The target is an ImmA/IrrE family metallo-endopeptidase from Bacilli.

Target sequence: MDKIDFTLKKLLKKHETNDVEKLIKCSGILLLHTELDRDTWGFTCSHKRITSIVINQNLTHETSTFVMAHELGHALLHKGVNTPFLRNVTTGTFIPRIEKEANQFAFKLLLNSFENYEAMTKYQILDTLSLPDEMERFIKK

Starting minibinder: MSERERSFFIELLKRILRANGFSDEEIESIDYDRVLEKFGSELQEFLSGNLDLEDFVSFVLRYARQ

Structure prediction before any mutation:
């Protein structure tokens, strides 16, 4: 079982919900929805064991849910990392390893209730989650 | 500053102080409205992504320890 699968299984078993906002709150993580720069979707910050997630209030509900799952991934997998989640990550289509892991965590969390989502195409995943097509690049198959 | 932002920062500040050895009595004695006024620019820099959490924590701890 890889690191992401282990972390997700432990989280879901402990809190018995797949509601991202409830998972954040039950994990003792402070959550704020507020105005952020247009190109900043959200970020995770930590000090010792104090973790905060800040989400751009101007996102659609579905995009906000994905970003919360992504930032929760950072909080659980990447302690001590403060990287903003931007709409335009890089011009060269490069996605850093920790961002790929946070994206993978987010998709696995949000698709946890779907039988065998591994068989879904990238566009089936985006359609199911009501996410914009530009996010296809965040899905690894 | 919205009430949602105020509530978030007060809880954040309480947790930071607790993590750095402040007693519950010390934490509850603080005038948080005055702290938020004093550090208003630092709070905006934090929300804008121009100040990381460790720098913000440093400002708060220096203030709280005077």

All structures and effects described here come from a computer model of the interface, not from measurement.

Trial 1. Binder Leu53, in helix 4, rests against target Cys45, Ser46 and His47. What does L53F do to the starting design?

Prediction: The variant ranks better and becomes the reference, the design on which further mutations are made. Phe53 touches the same residues, so its larger, flatter ring probably covers this stretch of strand more fully.

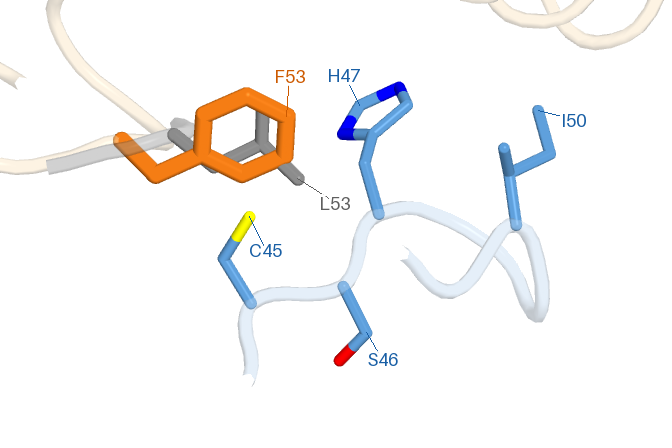
L53F with the old side chain in gray, the new one in orange, and target Cys45, Ser46, His47 and Ile50 in blue. Dashes in these pictures mark polar contacts in a single prediction; the description keeps to bonds found in a majority of the models.

Trial 2. Ile16, in the binder's helix 1, leans on target His47. How does the isomer swap I16L fare?

Prediction: It ranks far worse, and Ile16 stays. Leu16 finds no steady contact, and binder Arg4 loses its hydrogen bond to the backbone of target His33. In this sequence, moving the side chain's branch point may change how helix 1 sits.

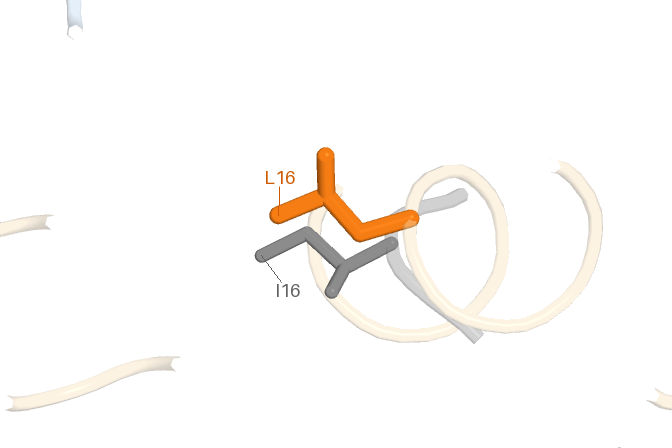
I16L, with the old binder laid onto the new pose and no target residue near enough to draw.

Trial 3. Binder Arg4, early in helix 1, lies against target Leu32 and hydrogen bonds to the backbone of target His33. What follows from R4V?

Prediction: The mutation is predicted to be tolerated, and the reference is unchanged. Val4 only grazes those residues and its side chain cannot hydrogen bond, which suggests that the arginine's contacts add little.

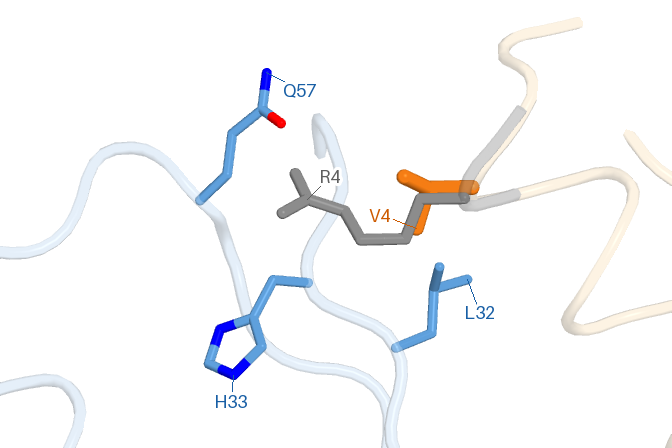
R4V beside target Leu32, His33 and Gln57.

Trial 4. In helix 1, binder Glu5 touches target Leu32 and Thr34, hydrogen bonding to the latter, while binder Phe8 covers target Leu30, Leu31, Leu32 and Ser52. What happens with E5H+F8T?

Prediction: Predicted affinity falls sharply, and both mutations are dropped. The binder can no longer be placed with confidence. A small, polar threonine may cover the leucines poorly, but the loss of Glu5 could matter too, and the effects cannot be separated.

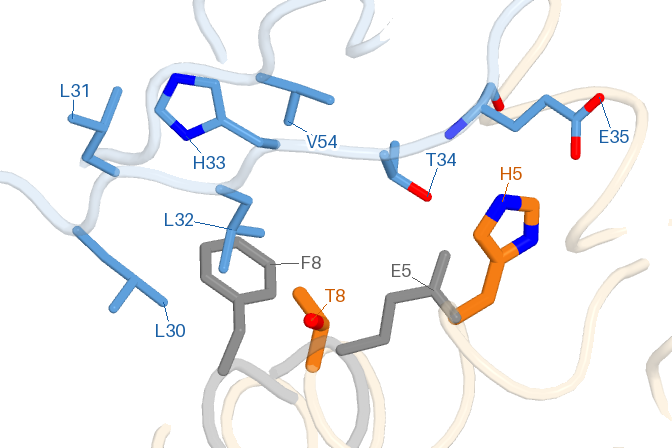
E5H+F8T with target Leu30, Leu31, Leu32, His33, Thr34, Glu35 and Val54.

Trial 5. Binder Asn20, late in helix 1, hydrogen bonds to target His47 and Lys48. What is the effect of N20E?

Prediction: Predicted affinity rises, and Glu20 joins Phe53 in the reference. The glutamate keeps a hydrogen bond to His47 and forms a salt bridge with Lys48. Pairing a negative charge with this loop lysine is the likely benefit.

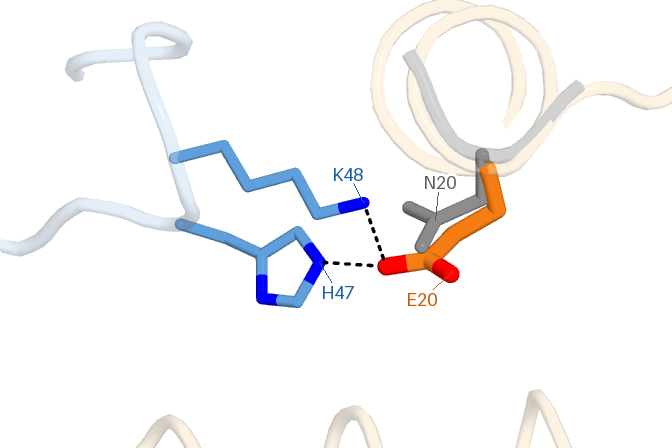
N20E next to target His47 and Lys48.

Trial 6. Leu51 sits in a binder loop and has no consistent contact with the target. How does L51Y compare with the reference?

Prediction: It ranks worse and is set aside. Tyr51 has no consistent contact either, but binder Ile16 loses touch with target His47, and binder Leu47 with target Leu36. The bulkier ring may act indirectly, by shifting the binder's helices.

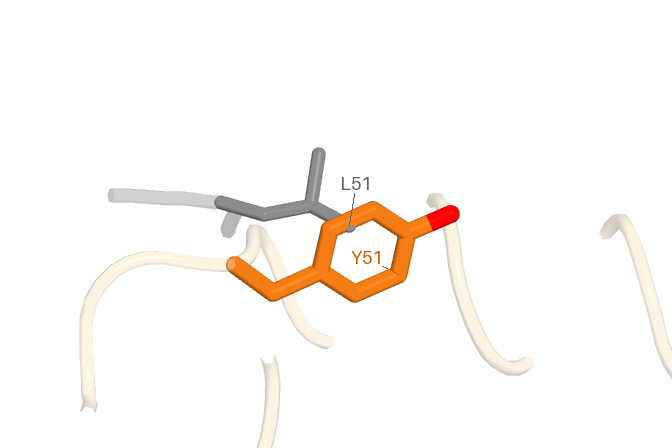
L51Y, with no target residue close enough to be shown.

Trial 7. With Glu20 in place, binder Arg4 still meets target Leu32 and bonds to the backbone of target His33. What does R4V do in this background?

Prediction: The ranking is about the same, so the reference keeps Arg4. Val4 just brushes Leu32. Once again, the hydrogen bond from this position appears dispensable.

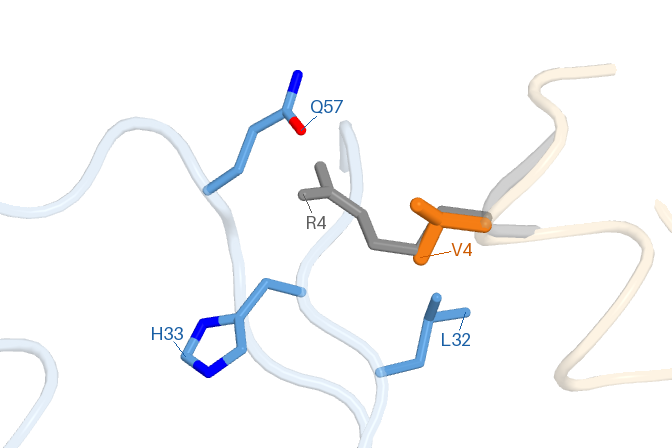
R4V shown with target Leu32, His33 and Gln57.

Trial 8. Binder Glu20 has a hydrogen bond to target His47 and a salt bridge with target Lys48. Where does E20T leave the design?

Prediction: The design ranks far worse, and Glu20 is retained. The binder adopts a different pose, with Thr20 against target Leu36. Threonine is polar, but this short, branched side chain probably cannot make the bonds that asparagine and glutamate offer to His47 and Lys48.

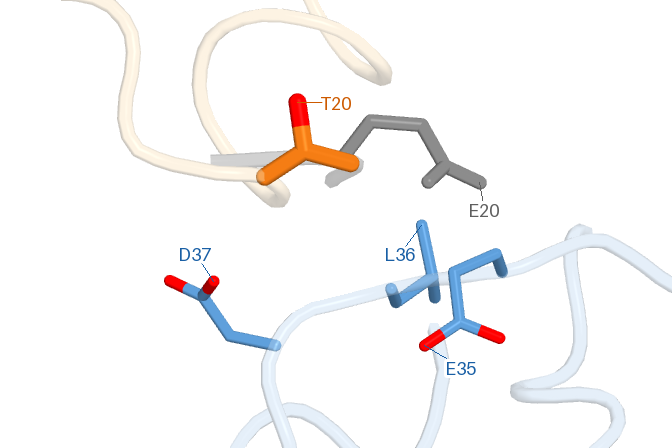
E20T near target Glu35, Leu36 and Asp37, with the old binder laid onto the new pose.

Trial 9. Phe46, in the binder's helix 3, nestles against target Phe43 and Cys45. What comes of adding a hydroxyl through F46Y?

Prediction: The mutation is predicted to be severely damaging and is not kept. Tyr46 touches the same residues, so the contacts do not explain the drop. One possibility is that the hydroxyl enters a largely nonpolar site without a hydrogen bonding partner.

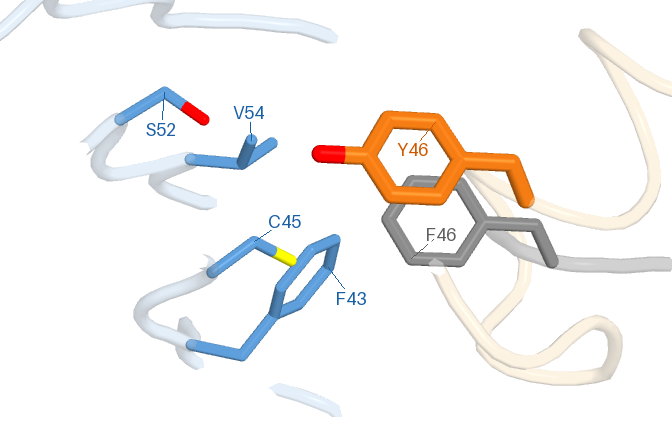
F46Y among target Phe43, Cys45, Ser52 and Val54.

Trial 10. Binder Glu54, in helix 4, lies against target His47 and hydrogen bonds to it. How does the design respond to E54L?

Prediction: There is a large fall in predicted affinity, so Glu54 stays. Leu54 still reaches His47, but the hydrogen bond is gone. The histidine seems to need a polar partner on this side, for which nonpolar contact is a poor substitute.

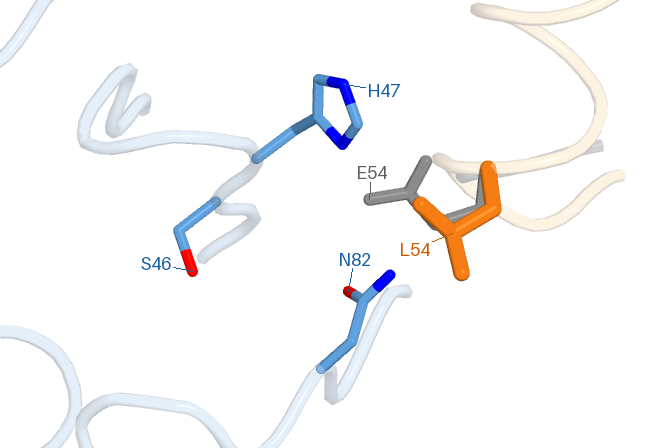
E54L with target Ser46, His47 and Asn82.

Trial 11. One turn along helix 4, binder Val57 also touches target His47. What does V57E bring?

Prediction: The variant ranks far worse, and the reference stands. Glu57 gains a hydrogen bond to His47 and a salt bridge with target Lys48, and binder Arg4 settles against target His33. However, binder Ile16 and Glu20 lose their contacts with His47, and binder Phe46 leaves target Phe43. Another carboxylate may compete with Glu20 and unsettle the surrounding packing, costing more than its new bonds return.

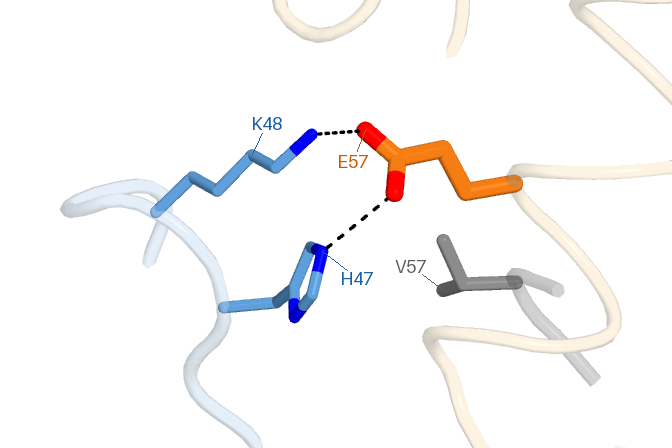
V57E beside target His47 and Lys48.

Trial 12. Binder Phe8 covers target Leu30, Leu31, Leu32 and Ser52, and binder Phe46 meets target Phe43 and Cys45. What is the result of F8L+F46Q?

Prediction: The pair is predicted to be highly damaging and is discarded. No reliable binding pose emerges. Removing both rings plausibly takes away too much nonpolar contact with the target's strands, although each mutation's share is unknown.

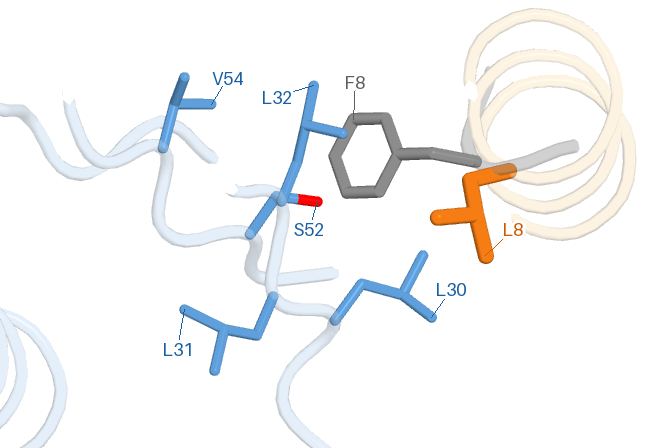
F8L with target Leu30, Leu31, Leu32, Ser52 and Val54, the variant laid onto the earlier design's pose.

Trial 13. In helix 1, binder Ile16 touches target His47, while binder Arg18 has no lasting target contact. How does I16L+R18K rank?

Prediction: It ranks better, and both mutations enter the reference. Leu16 rests on His47, and Lys18 has no steady partner on the target. New packing joins binder Arg4, Phe9 and Leu47 to target His33, Leu32 and Thr34, respectively, though binder Glu20 gives up its hydrogen bond to His47. A subtle resettling may broaden the interface. Since I16L alone ranks far worse in trial 2, its effect seems to depend on context: Lys18, Glu20 or both could make the difference.

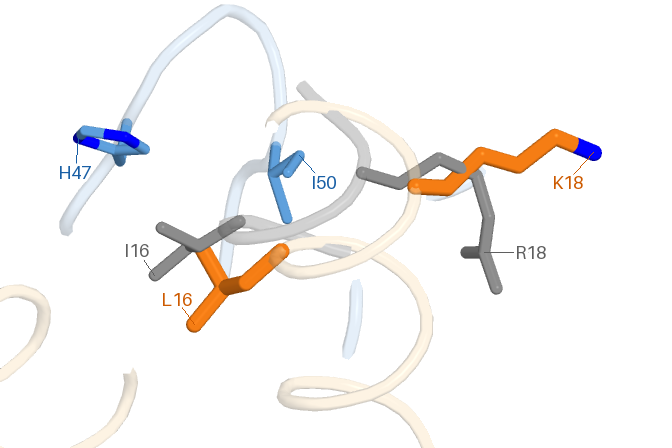
I16L+R18K with target His47 and Ile50.

Trial 14. Binder Leu16 now sits against target His47. What happens on making L16K?

Prediction: Predicted affinity falls steeply, and Leu16 remains. The binder's placement becomes uncertain. A positive charge is probably unwelcome in this packing position, close to target Lys48 and the nonpolar target Ile50.

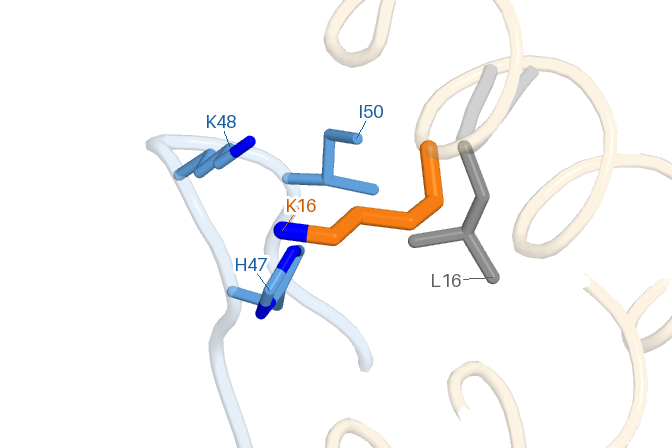
L16K with target His47, Lys48 and Ile50, the variant laid onto the earlier design's pose.

Trial 15. Binder Leu47, in helix 3, contacts target Thr34 and Leu36. What difference does L47F make?

Prediction: This variant ranks worse, so Leu47 is kept. Phe47 holds both contacts and adds target Phe43, while binder Arg4 regains target Leu32. These gains do not account for the result, and the rigid ring may simply fit the space less comfortably.

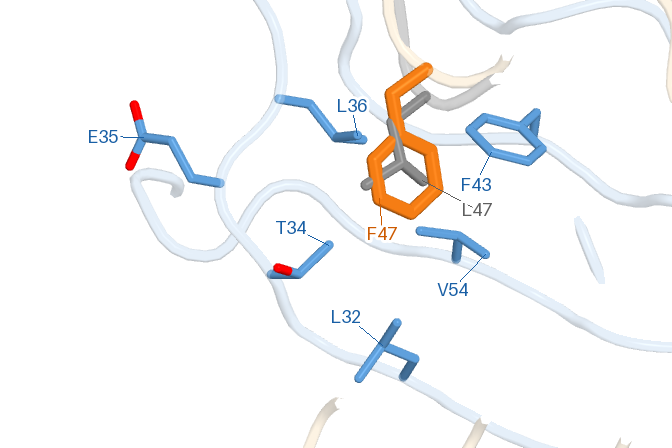
L47F among target Leu32, Thr34, Glu35, Leu36, Phe43 and Val54.

Trial 16. In the reference, binder Glu20 forms a salt bridge with target Lys48. How does E20L fare?

Prediction: It is predicted to be strongly damaging and is not carried forward. The pose changes, and Leu20 lands on target Leu36, as threonine does. The shared outcome suggests that a polar link to Lys48 helps orient the binder.

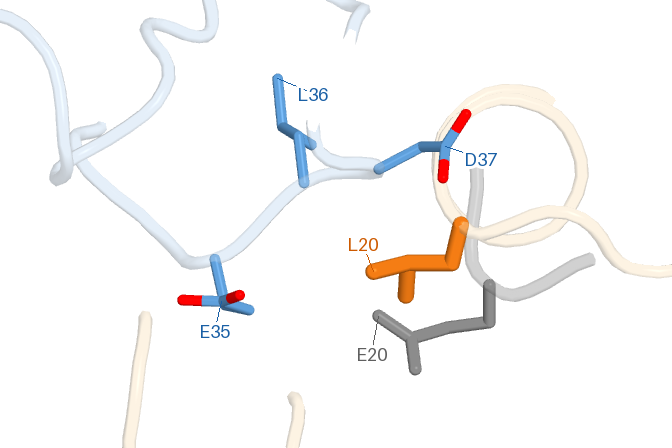
E20L near target Glu35, Leu36 and Asp37, with the old binder superimposed on the new pose.

The best design overall is the reference from trial 13, carrying I16L+R18K+N20E+L53F. It ranks far better than the start, and its interface is modelled with confidence.

Final sequence: MSERERSFFIELLKRLLKAEGFSDEEIESIDYDRVLEKFGSELQEFLSGNLDFEDFVSFVLRYARQ

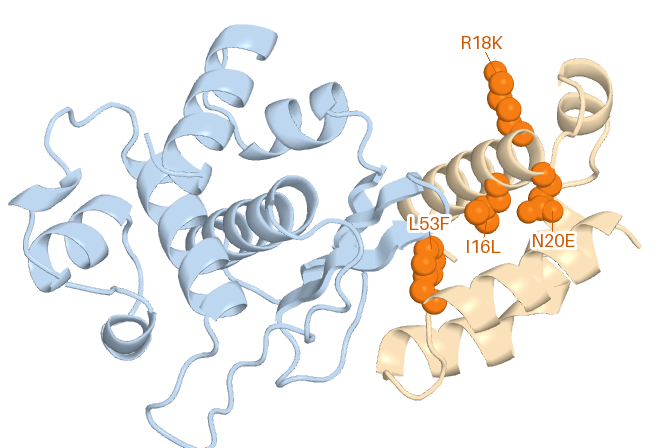
The whole final complex, with the target in pale blue, the binder in pale orange and the side chains changed by I16L+R18K+N20E+L53F as orange spheres.

The predictions favor a binder that covers the target's strands with nonpolar side chains. Binder Phe8 and Phe46 lie over the target's Leu30 to Leu32 stretch and Phe43, respectively, though Phe8 is only tested in paired mutations. Binder Phe9, Glu11, Leu12 and Arg15 add untested contacts around those leucines, and binder Glu5 bonds to target Thr34. Phenylalanine is preferred to tyrosine at binder position 46 and to leucine at 53, while leucine is preferred to phenylalanine at 47. Position 4 accepts arginine or valine.

Around target His47 and Lys48, the favored binder mixes packing with well-placed acids: Leu16 (alongside Lys18 and Glu20), Phe53 and Val57 surround the histidine, Glu54 hydrogen bonds to it, and Glu20 pairs with the lysine. The predictions argue against lysine at binder position 16, glutamate at 57, threonine or leucine at 20, leucine at 54, tyrosine at loop position 51, and removing the rings at 8 and 46 together.